Client: How does this 67-residue minibinder sit on its target, bacterial enoyl-CoA hydratase 1?

Target: MITLSGIDDIKARVGQELGVSDWVEVTQDDIDKFADATGDHQWIHVDVERAKDTPFGGTIAHGFYTLSLVPRLSYELYTIENVAFALNYGANRVRFPSPLKVGSKVRMRCTVANVEDVPGGIQLTTTCTFETEGGDKPVCVAETLTRVFSG

Starting binder: GERLERTIEKNKRKLGKENNVSEDNITVVLQKVDGKYLLVFFVKIETEEGDNLEVIKEVEVSEETVQ

Predicted structure:
Amino acid sequence: MITLSGIDDIKARVGQELGVSDWVEVTQDDIDKFADATGDHQWIHVDVERAKDTPFGGTIAHGFYTLSLVPRLSYELYTIENVAFALNYGANRVRFPSPLKVGSKVRMRCTVANVEDVPGGIQLTTTCTFETEGGDKPVCVAETLTRVFSG
Amino acid sequence: GERLERTIEKNKRKLGKENNVSEDNITVVLQKVDGKYLLVFFVKIETEEGDNLEVIKEVEVSEETVQ
């Protein structure tokens, strides 16, 4: 875990990798809960028997499930201190280049892509890349935006 | 059977044209769901960052067509 102490420290990190999270197992139970919460019950995510008889060989996670892990896994990598507050502001580009098969493990790698001034603080752009165990292509790539206010 | 194969080929040709993709990137599986036979067509989407598959069409076929 890295401590980012104040806005000047964050600005000094542009181009640096903040870290890589631990592996998270993608479980059918969690995907079913995500489907229930969002209303997206497309059979490829929730119908285990039907999904086995496909080129995937089983169910796959919603792309947005993987993206939703960003806040949780970011906590493993860094904290922001000596600021008034930080805000999960949004995302620029999000892509899901490869499917995430249920039962596999996924982890998140973050790099500081950019920092720009905004009224009262900065906007931190982080590139978050989701990798699978044994896979050579990402399952999600997201540019996430955090606004950090100095007070 | 021969009917099934012709049905698959017809749909791949139509889907390839409609979606502007090569027929070679279209995969089909035959599934039996709730007593019905379905042809489920997938398209392979290739990018610089990875390859993915998307369901693009489901076509119900009769048992006679499957045989």
């Amino acid at each position: 875990m890295i401590t980012l102490s104040g806005i000047d420290d964050i600005k000094a990190r542009v181009g640096q990798e903040l870290g890589v999270s631990d592996w998270v197992e993608v479980t059918q139970d969690d995907i079913d809960k995500f489907a229930d919460a969002t209303g997206d019950h497309q059979w490829i995510h929730v119908d285990v028997e039907r999904a086995k008889d496909t080129p995937f060989g089983g169910t796959i996670a919603h792309g947005f499930y993987t993206l939703s892990l960003v806040p949780r896994l970011s906590y493993e990598l860094y904290t922001i201190e000596n600021v008034a507050f930080a805000l999960n502001y949004g995302a620029n580009r999000v892509r899901f280049p490869s499917p995430l098969k249920v039962g596999s493990k996924v982890r998140m790698r973050c790099t500081v892509a950019n920092v720009e001034d905004v009224p009262g603080g900065i906007q931190l752009t982080t590139t978050c890349t989701f990798e699978t165990e044994g896979g050579d292509k990402p399952v999600c790539v997201a540019e996430t935006l955090t606004r950090v206010f100095s007070g | 059977g021969e009917r099934l194969e012709r049905t698959i080929e017809k749909n791949k040709r139509k889907l390839g044209k409609e979606n502007n993709v090569s027929e070679d990137n279209i995969t089909v599986v035959l599934q039996k769901v709730d007593g019905k036979y379905l042809l489920v067509f997938f398209v392979k989407i290739e990018t610089e960052e990875g390859d993915n598959l998307e369901v693009i069409k489901e076509v119900e076929v009769s048992e006679e067509t499957v045989q």

Consultant: Three binder strands face the target. Gln31, Val33, Val40 and Glu58 meet the target's helical Trp43 and Arg50, while Phe42 and Leu53 rest on its Thr54–Phe56 loop. Binder Glu49, Asp51 and Asn52 follow the target from Arg95 to Pro99. All structures and outcomes here are computed, not measured.

Client: Take aspartate in place of Glu48, a loop residue grazing target Lys137. Which ranks higher, mutant or baseline?

Consultant: Neither; predicted binding is equivalent. Aspartate makes no lasting contact, so that touch seems dispensable. We keep glutamate.

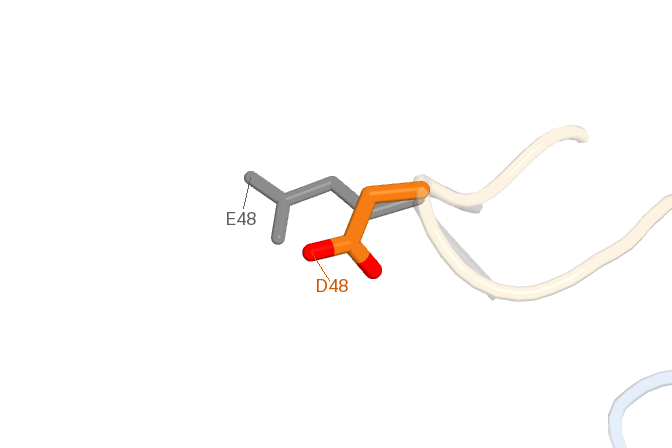
Aspartate in place of Glu48, with no target residue near enough to draw; close-ups show old side chains gray, new ones orange and target residues blue. In every panel, a dashed line is a polar contact in that particular model; the text goes by what most predictions agree on, which may be fewer bonds.

Client: Glu58, on the third strand, hydrogen-bonds to target Trp43 and forms a salt bridge with Arg50. Does arginine there gain or lose affinity?

Consultant: It loses a great deal of predicted affinity, and no reliable pose emerges. The reversed charge probably repels Arg50.

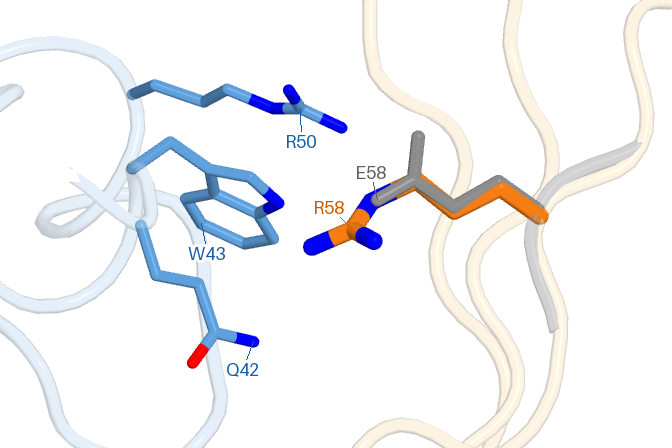
Arginine in place of Glu58, overlaid beside target Trp43 and Arg50.

Client: First-strand Gln31 lies against target Arg50, hydrogen-bonding to it and to the backbone of Arg50 and Asp53. Does asparagine there cost affinity?

Consultant: Yes, predicted affinity falls sharply, and the placement becomes uncertain. One carbon shorter, the amide probably cannot reach all those partners.

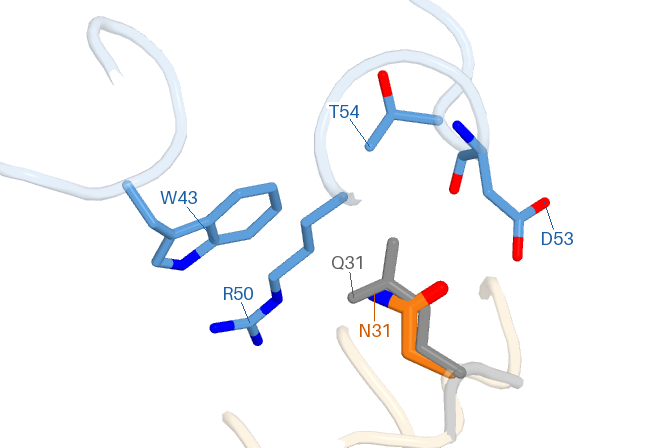
Asparagine in place of Gln31, overlaid beside target Arg50 and Asp53.

Client: Is aspartate in place of Leu53, which rests on target Pro55 and Phe56 from the third strand, an improvement?

Consultant: No, it is a large predicted step backward, without a dependable pose. A charge presumably suits these nonpolar surroundings poorly.

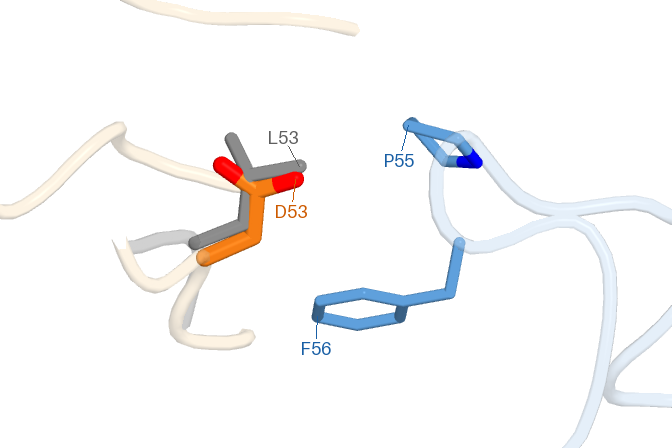
Aspartate in place of Leu53, overlaid beside target Pro55 and Phe56.

Client: Consider glutamate in place of Gln31, with its hydrogen-bond network, plus tyrosine in place of Asp51, whose backbone pairs with target Pro97. Mutant and baseline bind about equally: true or false?

Consultant: False; modelled binding is far worse, with no trustworthy pose. Glutamate lacks the amide hydrogens that backbone carbonyls accept, but either mutation could be responsible.

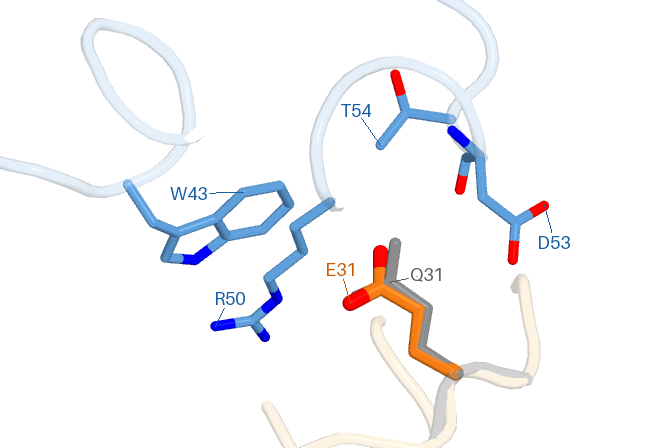
Glutamate in place of Gln31, overlaid beside target Arg50 and Asp53.

Client: How does alanine in place of Leu53, by target Pro55 and Phe56, rank against the baseline?

Consultant: The baseline is predicted to bind much more strongly, and the mutant has no convincing placement. A lone methyl group may be too little nonpolar bulk.

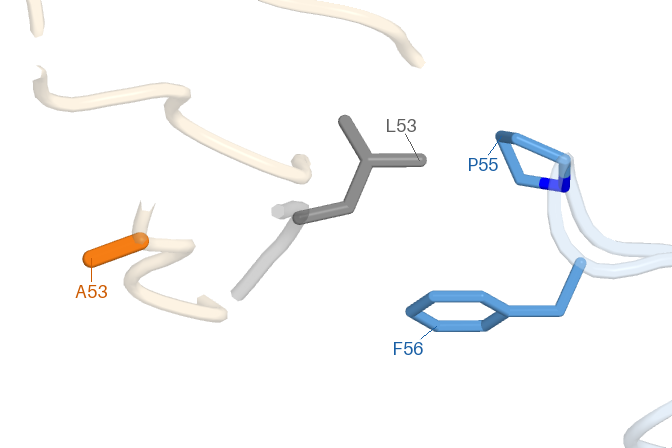
Alanine in place of Leu53, overlaid beside target Pro55 and Phe56.

Client: And isoleucine in place of that same Leu53: gain or loss?

Consultant: A predicted gain, making this the baseline. The pose shifts, and Ile53 has no steady target contact. Binder Thr27 now meets target Pro55, Glu49 pairs with Arg93, and Gly50's backbone bonds to Lys137. Binder Glu49 and Asp51 lose their contacts with Pro97, and Asn52 its bond to Phe96. Isoleucine keeps the nonpolar bulk and favors strands, so it may help by shaping the binder, though the contacts don't settle that.

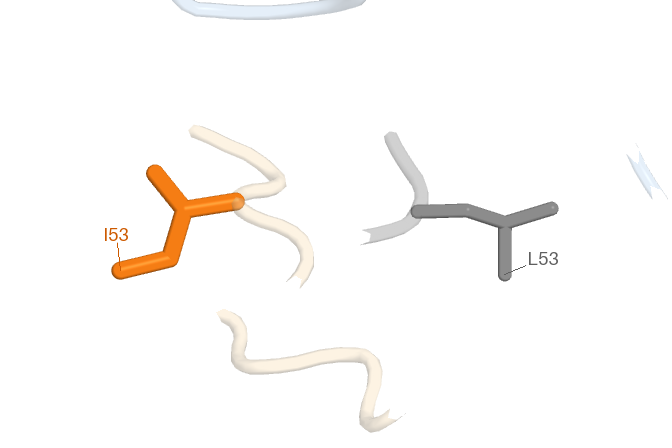
Isoleucine in place of Leu53, with the old binder laid onto the new pose and no target residue near enough to draw.

Client: Third-strand Glu54 now leans on target Phe56. Does glutamine there lose affinity?

Consultant: No, predicted affinity is preserved. Glutamine leans on the same ring, suggesting the negative charge is unnecessary. The baseline stands.

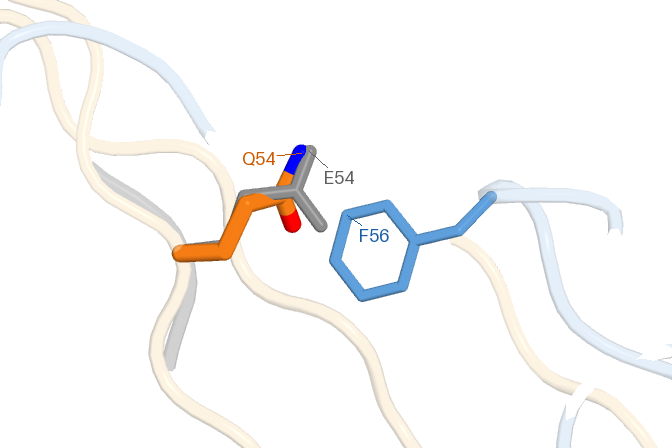
Glutamine in place of Glu54, beside target Phe56.

Client: Does arginine in place of Glu54 improve on that arrangement?

Consultant: No, it is a predicted step backward. The Phe56 contact lapses, perhaps because the long, positive side chain settles poorly there.

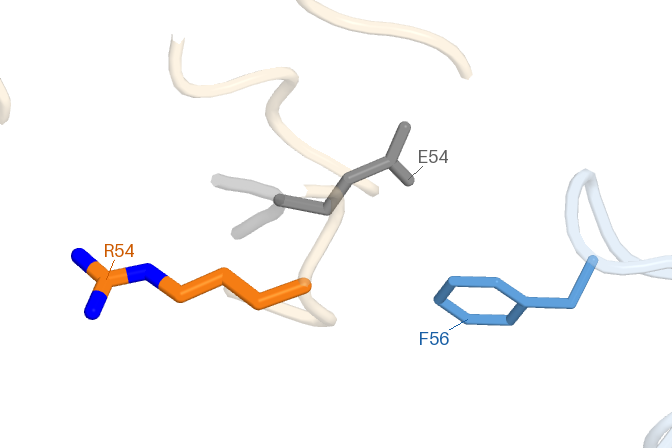
Arginine in place of Glu54, beside target Phe56.

Client: Second-strand Phe42 covers target Thr54, Pro55 and Phe56. True or false: with asparagine there, binding is about equal?

Consultant: False; it is predicted to be far worse, with no secure pose. A small polar amide probably cannot replace the ring's broad nonpolar surface.

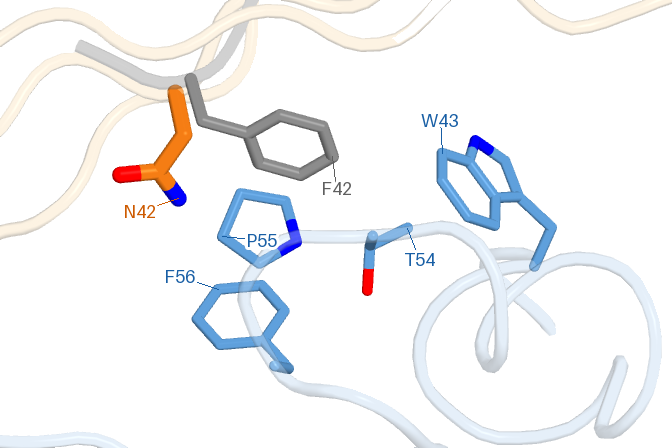
Asparagine in place of Phe42, beside target Trp43, Thr54, Pro55 and Phe56.

Client: Rank valine in place of Glu49, the loop residue that lies against target Arg93 and forms a salt bridge with it.

Consultant: The two look equivalent in the predictions. Valine only brushes Arg93 and Arg95, so the bridge apparently adds little. Glutamate stays.

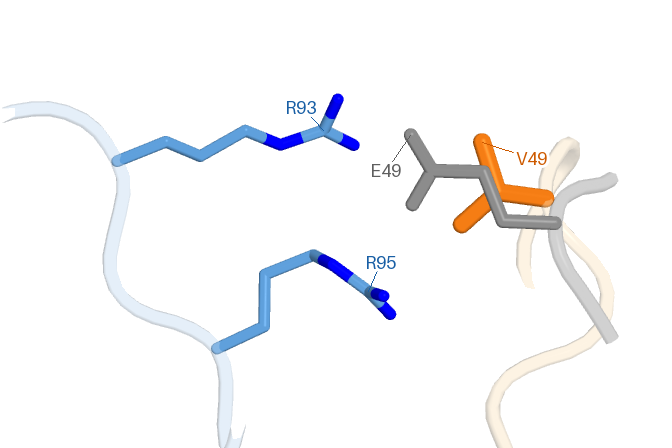
Valine in place of Glu49, beside target Arg93 and Arg95.

Client: What about lysine in place of that Glu49, with isoleucine in place of Glu46, a second-strand residue without steady target contact? Gain or loss?

Consultant: A large predicted loss, leaving the pose unresolved. Lysine may be repelled by target Arg93 and Arg95, but its effect cannot be separated from isoleucine's.

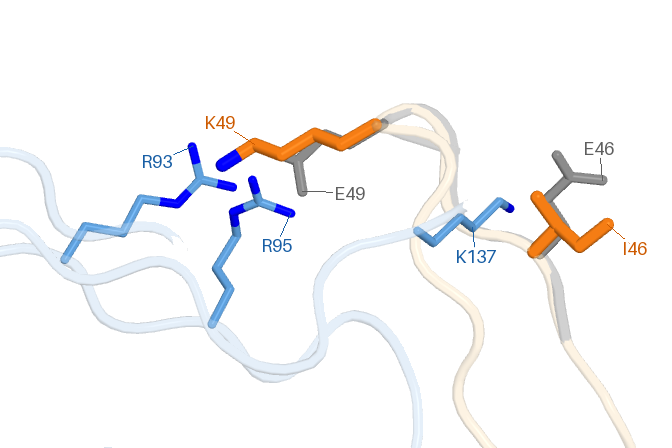
Lysine in place of Glu49 and isoleucine in place of Glu46, overlaid beside target Arg93, Arg95 and Lys137.

Client: Take arginine in place of first-strand Val29, which grazes target Asp53, plus aspartate in place of third-strand Asn52, which grazes Pro97 and Lys137. Is affinity lost?

Consultant: No, predicted affinity rises, and both join the baseline. Arg29 lies against target Asp53 in a salt bridge. Asp52 forms another with Lys137 and a backbone hydrogen bond with Pro97, while binder Phe42 also reaches Trp43. Complementary charges plausibly help, though neither mutation can be credited alone.

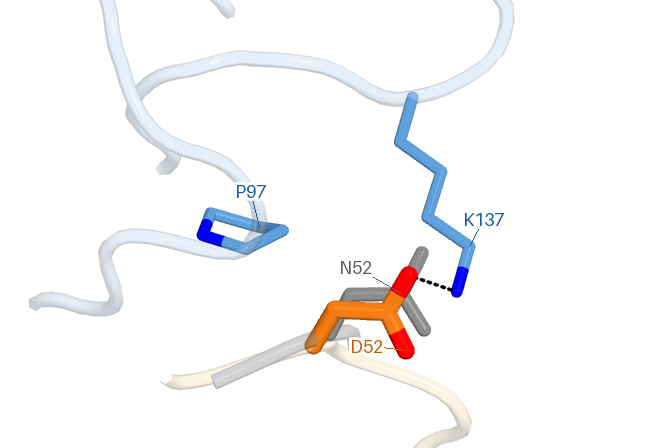
Aspartate in place of Asn52, beside target Pro97 and Lys137.

Client: Is tryptophan in place of Glu54, still resting on target Phe56, an improvement?

Consultant: Yes, a large predicted one, and it is carried forward. Trp54 spans target Pro55, Phe56 and Pro99, and binder Arg29 additionally touches Thr54. The broad indole probably covers nonpolar surface that glutamate, glutamine and arginine cannot.

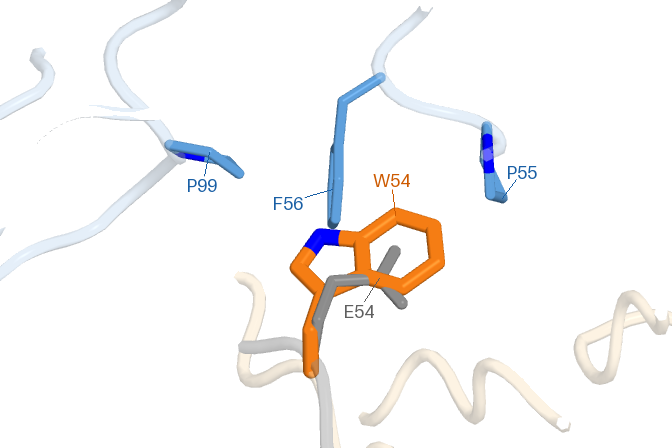
Tryptophan in place of Glu54, beside target Pro55, Phe56 and Pro99.

Client: Phe42 now contacts target Trp43 as well as Thr54, Pro55 and Phe56. On this baseline, asparagine in its place binds about equally: true or false?

Consultant: False; predicted binding is again far worse, with no credible pose. Binder Trp54 apparently cannot compensate for the missing ring.

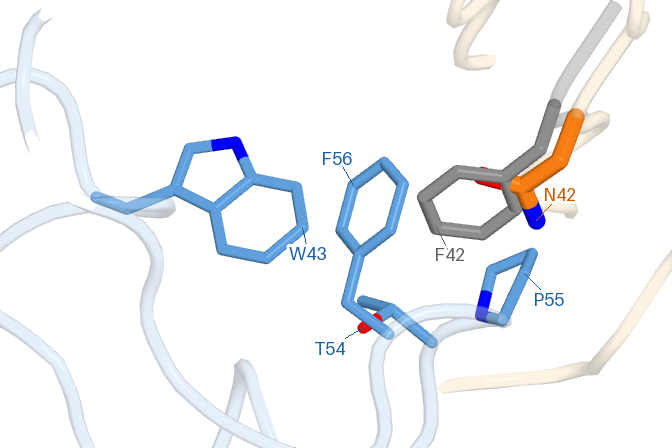
Asparagine in place of Phe42, shown with target Trp43, Thr54, Pro55 and Phe56.

Client: Combine asparagine in place of Gln31, still bonded to target Arg50 and Asp53, with alanine in place of Glu49, which pairs with Arg93 and touches Arg95. Which design ranks higher?

Consultant: The baseline is predicted to bind more strongly. Asn31 keeps its packing and one hydrogen bond with Arg50 but loses the bonds to the target backbone. Ala49 only skims Arg95, and binder Arg29 leaves Thr54. The earlier single mutations point toward position 31, though this pair doesn't isolate it.

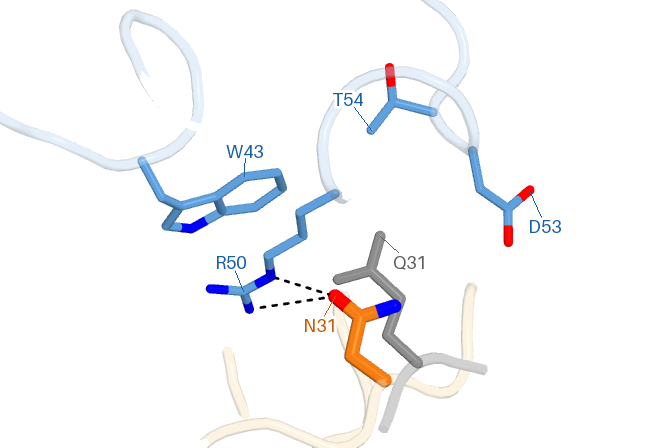
Asparagine in place of Gln31, beside target Arg50 and Asp53.

Client: Does tryptophan in place of Phe42, amid target Trp43 and the Thr54–Phe56 loop, gain or lose affinity?

Consultant: It loses predicted affinity. Trp42 keeps those contacts and adds Ile44, but binder Val40 and Glu58 lose their packing and hydrogen bond with Trp43, and Trp54 leaves Pro99. The larger ring probably crowds its neighbors.

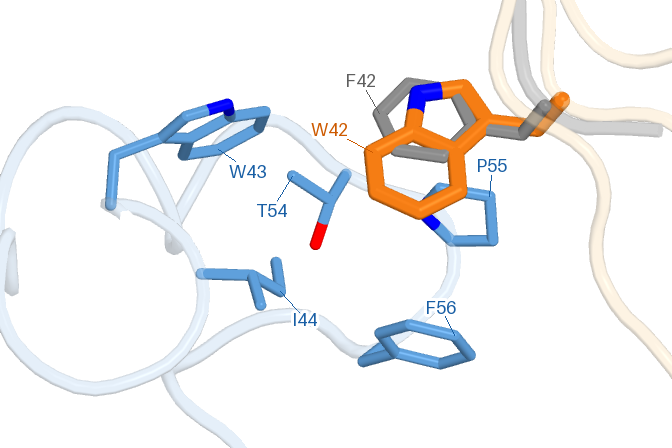
Tryptophan in place of Phe42, beside target Trp43, Ile44, Thr54, Pro55 and Phe56.

Client: Which design is best overall?

Consultant: The one carrying Arg29, Asp52, Ile53 and Trp54. It is predicted to bind far better than the start, with a confidently modelled interface.

Final binder: GERLERTIEKNKRKLGKENNVSEDNITVRLQKVDGKYLLVFFVKIETEEGDDIWVIKEVEVSEETVQ

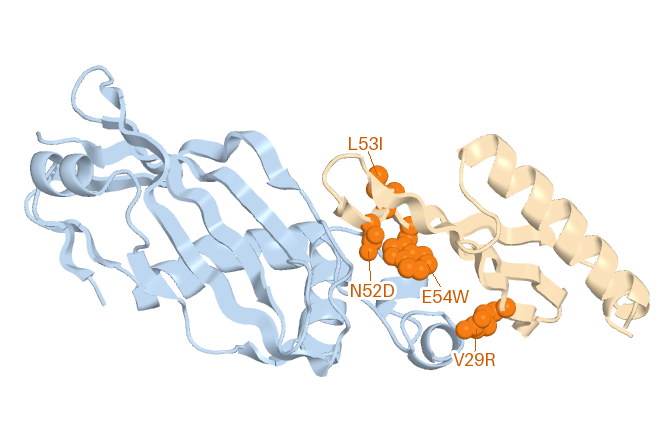
The final complex, with the target pale blue, the binder pale orange and side chains differing from the start as orange spheres.

Client: What does this target want from a binder?

Consultant: The predictions favor two aromatic residues on the target's Pro55–Phe56 patch: phenylalanine at binder position 42 and tryptophan at 54. Around target Trp43 and Arg50, they favor glutamine's reach at 31 and glutamate's negative charge at 58. Position 53 does best with isoleucine, even without direct contact. Arg29 and Asp52, assessed only together, complement target Asp53 and Lys137. Positions 48 and 49 tolerate aspartate and valine, respectively.

The predictions argue against shortening Gln31, putting asparagine or tryptophan at 42, alanine or aspartate at 53, or arginine at 54 or 58. Lysine at 49, near the target's arginines, is suspect too, though it appears only alongside another mutation.